The target is the response regulator SirA from Alteromonadaceae, possibly a single domain of it: MSHKIDARGLKCPMPLLKLKLAVKKCQSGDNISLLVSDPASSIDVRRWANKMGYIVDTVKIDQTQTQIFVQI

The starting design is a 92-residue minibinder: QSEFEKFERIFKEVAEEAREFFEERGEDADFDDDDFQFHLRFVAGAVLLYREEGVDPDEVYEVMEDMFEGEDSKNVRALEEFVDAYFERLAQ

Predicted structure:
């Protein structure tokens, strides 16, 4: 199951907190798509997801927007 | 006016409430410590989720709880006590 989070315009730590809320609703094999515009939040999310053992991949959409994919 | 200004306002309010909490209890917390500031930022974010987005306090506490994991400093433990008291007051 896929879950989409739009966290554009939010700054650290808000995107990570929203991601953590969404993860609590997930089961193994679920995917989360997180959209951010704050570079510090991309770093925070990647660090946390790696710590938890989730697979994380990032794709820069344009100069200001990054799509983060997290596989639970 | 902006999401940044909203967070800054709540951060200032939470920091002031925490300072008053420690003062009343006679606790000395180093607000200039980088690690303390890091954790306080997460507390402010949790309060924002509750106040502005209506997220259930139990959920907010759960996502914040692991931010204190592995931190055994006096400053971080004092902040955790503030967080516990903050959310306990909301239940009254």

The site on the target runs from a loop, G9 to P13, into a helix that displays hydrophobic M14, L16, L17 and L21 among the lysines K18, K20 and K24, with D44 and W48 nearby. The binder faces it with helices 1, 2 and 3. Every structure and outcome here is computed rather than measured, with effects on binding inferred from how the predicted complexes score.

## Mutant 1

We begin with R41→A/L49→G/E53→I, all in helix 2. R41 grazes target C12 and P13, L49 lies against target M14, L17 and L21, and E53 forms a salt bridge with target K18. Predicted affinity is much lower, and the complex cannot be modelled reliably. Glycine removes a central hydrophobic side chain and tends to destabilize helices, making it a likely culprit, though the swaps are not separated.

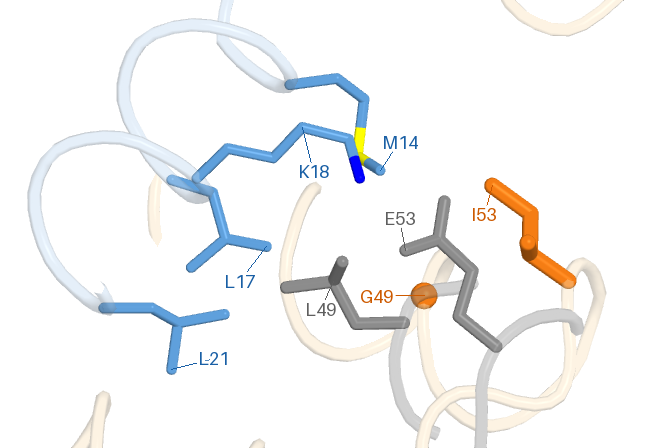
L49→G and E53→I near target M14, L17, K18 and L21; in the close-ups, old side chains are gray, new ones orange and target residues blue. Throughout, dashed lines are the polar contacts of just the one model drawn; only those that persist from model to model count as bonds in the text.

## Mutant 2

In R41→W/V63→E, the second swap falls in helix 3, where V63 touches target K20 and L21 and its backbone hydrogen-bonds to K20. The pair is predicted to impair binding severely. No trustworthy complex emerges, but a carboxylate beside a leucine could be costly, as could a bulky indole beside the target loop.

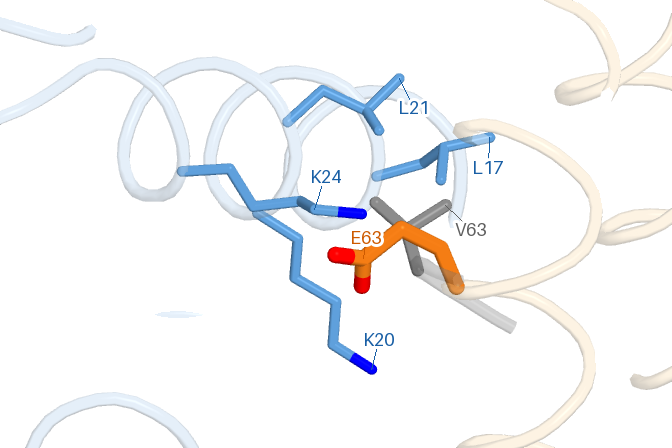
V63→E with target L17, K20, L21 and K24.

## Mutant 3

F7→E/F42→M/V63→K changes V63 along with two aromatics: F7 in helix 1 covers target P13 and M14, and F42 in helix 2 covers target P13, L16 and L17. This mutant is far inferior by the score, and its placement is uncertain. It plausibly suffers from putting charges against nonpolar surface, with K63 also facing the target's lysines.

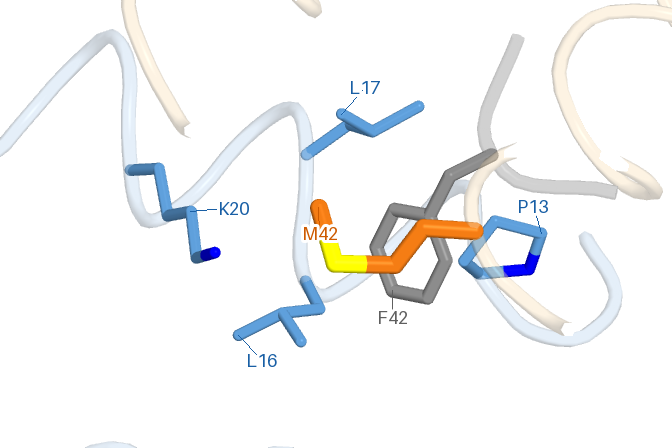
F42→M with target P13, L16, L17 and K20.

## Mutant 4

Next is E3→S/F7→L/A46→F. In helix 1, E3 rests on target L10 and F7 on P13 and M14; in helix 2, A46 just reaches target L17. The mutant underperforms in silico, with no dependable binding mode. Phenylalanine may not fit the space at 46, although the changes in helix 1 could also matter.

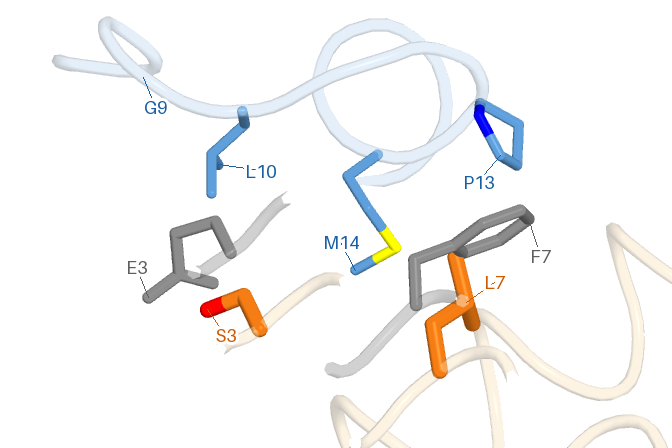
F7→L and E3→S with target G9, L10, P13 and M14.

## Mutant 5

R41→Q/E53→V/V55→I alters the arginine near target C12 and P13, the partner of target K18, and a loop valine that touches target L21. We expect a weaker binder from this combination. The modelled complex is too uncertain for contacts to explain why.

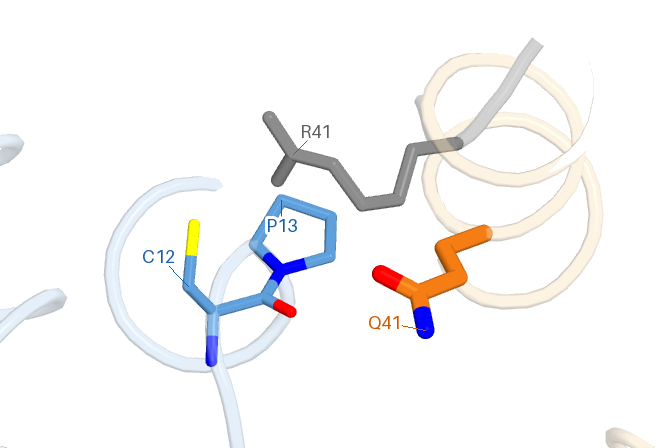
R41→Q with target C12 and P13.

## Mutant 6

R41→V/F42→Y/E53→Q revisits the helix 2 residues facing the target's loop, its L16 and L17, and its K18. Predicted affinity is essentially unchanged, so the starting design stays. V41 meets target P13, Y42 keeps the phenylalanine's contacts, Q53 hydrogen-bonds to K18, and binder V63 now reaches K24. A neutral amide seems an adequate partner for this lysine.

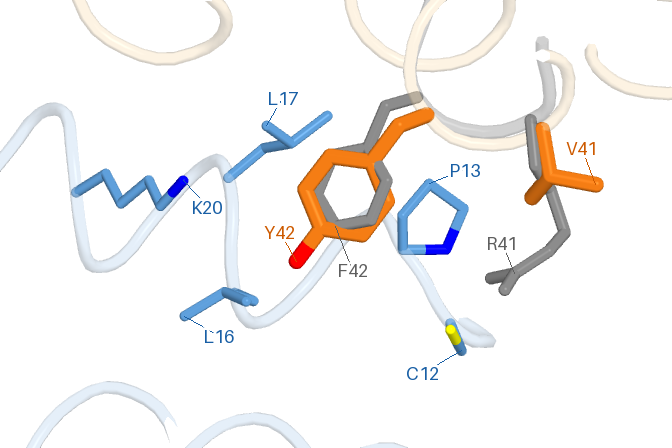
F42→Y and R41→V with target C12, P13, L16, L17 and K20.

## Mutant 7

R41→K/E62→R keeps a positive charge near target C12 and P13 and reverses the charge of E62 in helix 3, which lies along target K24 and pairs with it. The mutant is about level by the score and is not kept. K41 only skims target P13, and R62 only skims K24. The lost salt bridge apparently counts for little, perhaps because water competes for exposed charges.

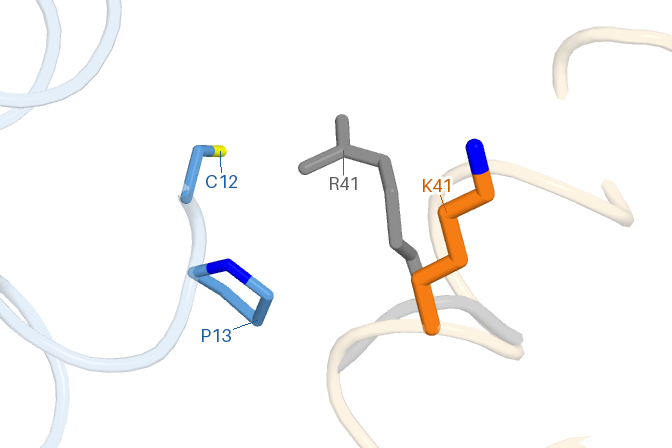
R41→K with target C12 and P13.

## Mutant 8

E3→I/A46→M places hydrophobic side chains where E3 touches target L10 and A46 brushes target L17. These swaps are predicted to impair binding, and no reliable complex results. As in mutant 4, positions 3 and 46 change together, so crowding at 46 cannot be told apart from loss of the glutamate.

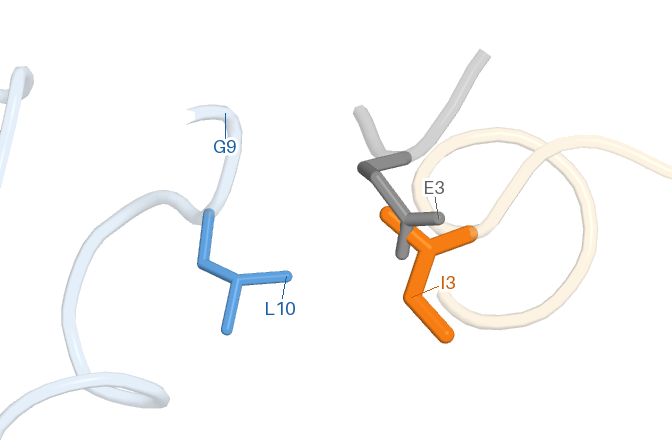
E3→I with target G9 and L10.

## Mutant 9

V63→I/M67→L makes conservative swaps in helix 3, where V63 meets target K20 and L21 and M67 lightly touches K20. Predicted affinity is higher, and this becomes the best design so far. I63 keeps the backbone hydrogen bond to K20 and spans target L17, K20, L21 and K24, while L67 makes no lasting contact. Isoleucine probably fills the space among the leucines and lysine stems better, which would fit the poor results with charges here, though L67 may contribute.

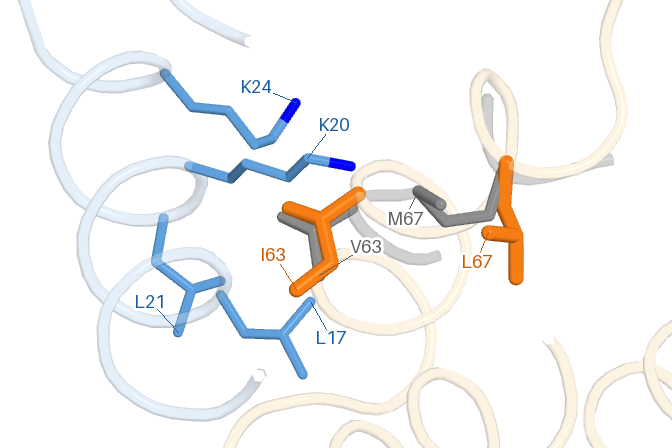
V63→I and M67→L with target L17, K20, L21 and K24.

## Mutant 10

On this new background comes F4→W/F7→A/R41→W/A46→Y. F4 leans on target K11, F7 on P13 and M14, and A46 borders L17; R41 now hydrogen-bonds to the backbone of target C12. The mutant underperforms badly in silico and has no credible docking. Three enlarged side chains may overcrowd the interface, and both W41 and bulk at 46 have appeared in poorer mutants before.

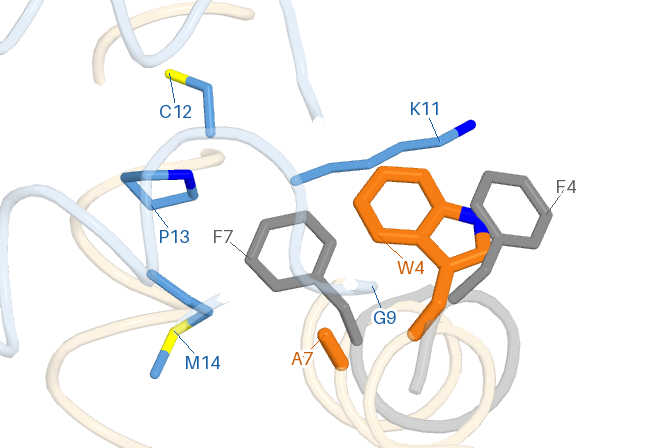
F4→W and F7→A with target G9, K11, C12, P13 and M14.

## Mutant 11

D33→S/F42→A changes a loop residue with no stable target contact and removes the ring over target P13, L16 and L17. It is expected to be a weaker binder. S33 stays clear, and A42 only grazes P13 and L17. Binder F38 takes up target C12 and P13, and E3 pairs with K18, but F4 loses K11 and F7 loses P13 and M14. The loosened hold of helix 1 may outweigh the gains.

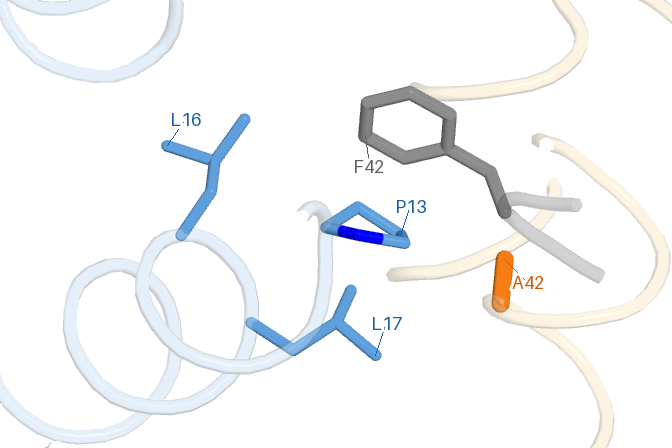
F42→A with target P13, L16 and L17.

## Mutant 12

F7→A/E59→D shortens F7, over target P13 and M14, and E59 in helix 3, which brushes target L21 and K25. The result is inferior by the score. D59 gains a salt bridge with target K24, but A7 makes no steady contact, R41 loses its bond to C12, and I63 slips off L17 and L21. In this design, the ring at 7 may help seat the whole binder.

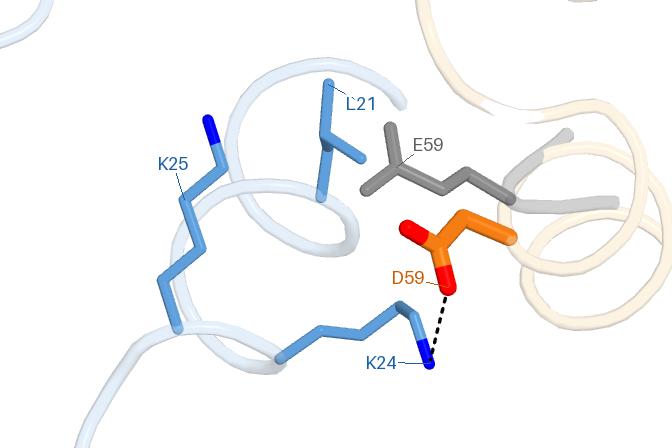
E59→D with target L21, K24 and K25.

## Mutant 13

F4→Q/F42→A replaces the ring against target K11 and the one over P13, L16 and L17. The pair is predicted to improve binding and joins I63 and L67 in the best design so far.

Q4 lies along target L10 and K11 and hydrogen-bonds to the K11 backbone. As in mutant 11, A42 makes little contact, F38 covers C12 and P13, and E3 pairs with K18. Meanwhile F7 gives up P13, and L49 gives up M14 and L21. The contrast with mutant 11 points to Q4, whose amide can satisfy exposed loop backbone as phenylalanine cannot, although that mutant also changed D33.

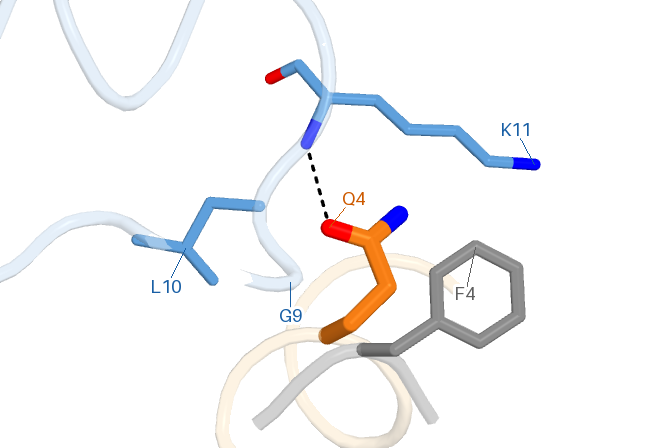
F4→Q with target G9, L10 and K11, the old binder laid onto the new pose.

## Mutant 14

F7→A/F11→M changes two phenylalanines in helix 1: F7 now touches target M14, while F11 has no steady target contact. Predicted affinity is far lower, and the binding mode is unresolved. Losing both rings might disturb how this helix sits in this design, but there are no contacts to confirm it.

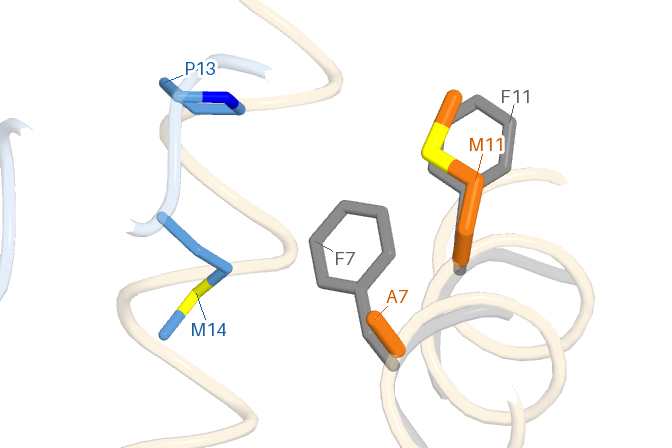
F7→A and F11→M with target P13 and M14, the mutant laid onto the earlier design's pose.

## Mutant 15

Q4→N/F7→A shortens the amide bonded to the target K11 backbone and removes the ring on target M14. This mutant underperforms in silico. N4 bonds to the backbone of target G9 instead, losing L10 and K11, and A7 is out of contact. Binder R41 releases C12, while E62 settles against K24. Asparagine may be too short for glutamine's role, but the swap at 7 confounds the comparison.

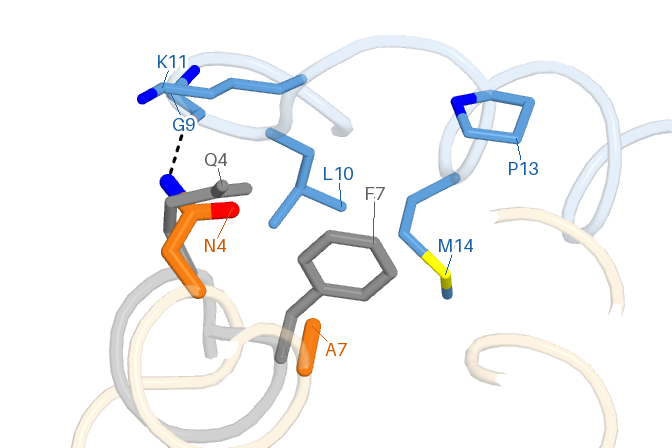
Q4→N and F7→A with target G9, L10, K11, P13 and M14.

## Mutant 16

Q4→V/F38→H alters the glutamine on target L10 and K11 and the helix 2 ring on target C12 and P13. We expect a much weaker binder. V4 only skims G9 and L10, and H38 only skims C12 and P13. Valine's side chain cannot hydrogen-bond and histidine is smaller and more polar than phenylalanine, so the grip on the loop probably weakens at both places.

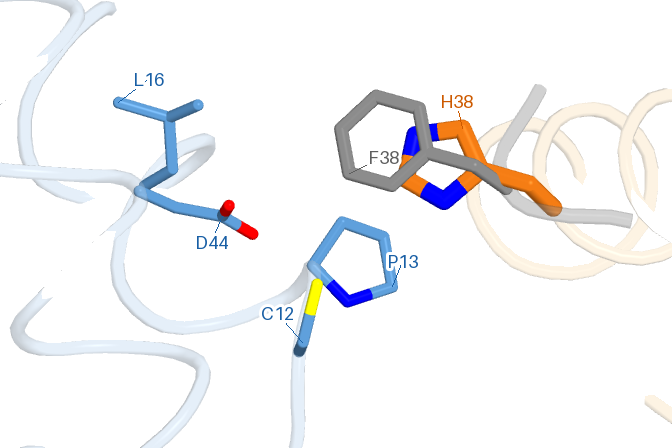
F38→H with target C12, P13, L16 and D44.

## Mutant 17

F11→M/A44→G/E59→D changes two binder residues that lack steady target contacts, plus E59, which now rests on target L21. The mutant is superior by the score, and all three swaps enter the best design so far. M11 and G44 stay off the target, while D59 keeps L21 and adds packing and a salt bridge with K24. The shorter acid seems well placed for this lysine, although the same bridge did not rescue mutant 12 and the other swaps may act indirectly.

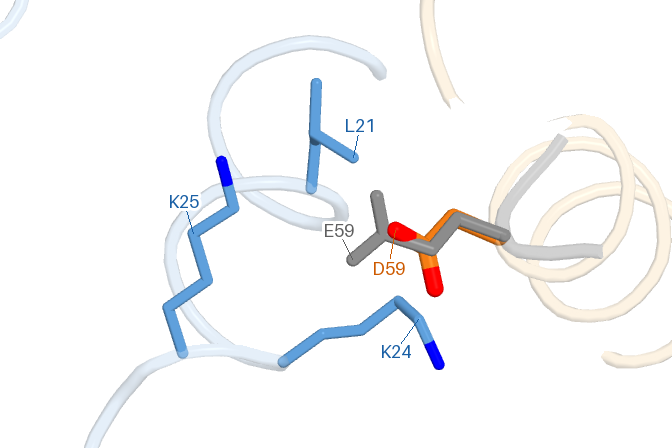
E59→D with target L21, K24 and K25.

## Mutant 18

F7→A/E88→A removes the ring on target M14 and a helix 4 glutamate with no stable target contact. Predicted affinity is about the same, and neither swap is kept. A7 still touches M14, binder M11 now joins it, and A88 stays clear. Methionine may compensate for the ring, but mutant 14 also had A7 and M11, so this tolerance seems to depend on the rest of the design.

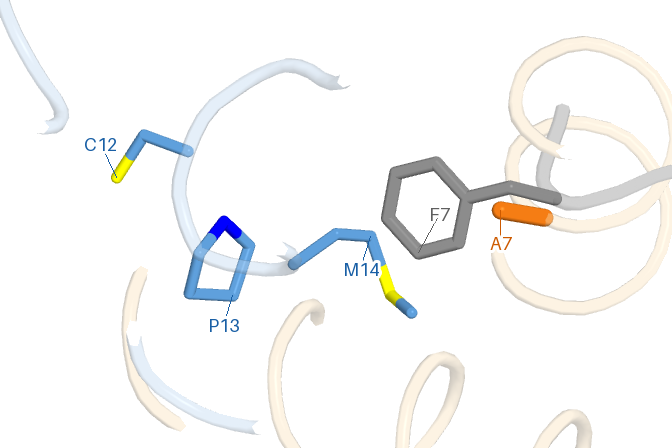
F7→A with target C12, P13 and M14.

## Mutant 19

E16→R/F22→A/F36→V/E53→Q changes two helix 1 residues and a loop residue of the binder, none in steady contact with the target, along with the salt-bridge partner of target K18. The mutant outperforms the best design so far in silico and replaces it. R16, A22 and V36 remain off the target, and Q53 only brushes K18. Binder L49 regains target L21, and I63 picks up L17 and K24. A subtle reseating on the hydrophobic patch could explain the gain, but no single swap can be credited.

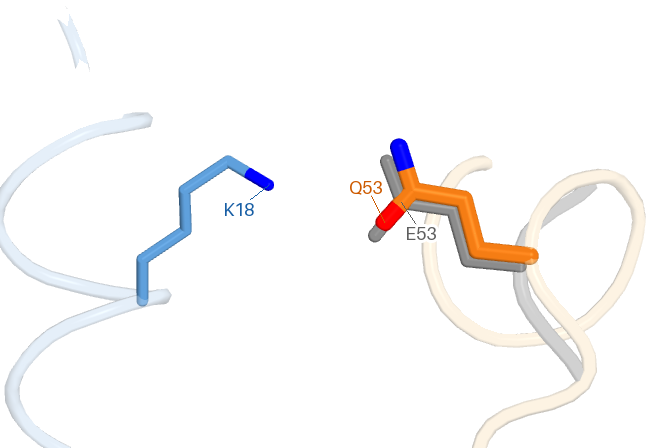
E53→Q with target K18.

## What the target wants

Mutant 19 is the best design overall, with a confidently modelled interface and a far higher predicted affinity than the start: QSEQEKFERIMKEVAREAREFAEERGEDADFDDDDVQFHLRAVGGAVLLYREQGVDPDDVYEIMEDLFEGEDSKNVRALEEFVDAYFERLAQ

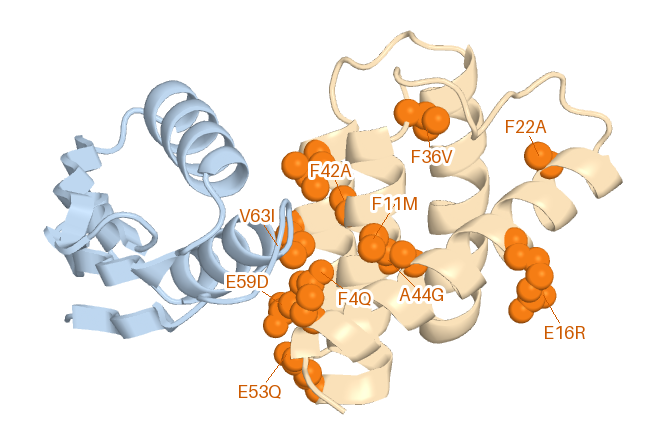
The whole final complex, with the target pale blue, the binder pale orange and side chains that differ from the start as orange spheres.

The predictions favor a hydrophobic center on the target's helix. Binder L49 covers M14, L17 and L21, and I63 spans L17, L21 and the stems of K20 and K24. F7 on M14, V55 on L21 and L67 on K20 complete the patch.

At the target's loop, they favor a glutamine at 4 that reaches the K11 backbone, and a phenylalanine at 38 over C12 and P13, with alanine at 42 in that combination. R41 bonds to the C12 backbone, though valine and lysine were tolerated there early on.

Around the rim, acids meet the target's lysines: E3 pairs with K18, D59 and E62 with K24, and D66 with K20 while also hydrogen-bonding to W48. Not every bridge appears necessary, since those from 53 and 62 could be removed without a predicted cost.

The predictions disfavor designs with charge at 63, glycine at 49, bulk at 46, tryptophan at 41, or asparagine or valine at 4 and histidine at 38. Replacing F7 is usually unfavorable too. Each of these came with other swaps, so they are cautions rather than isolated effects.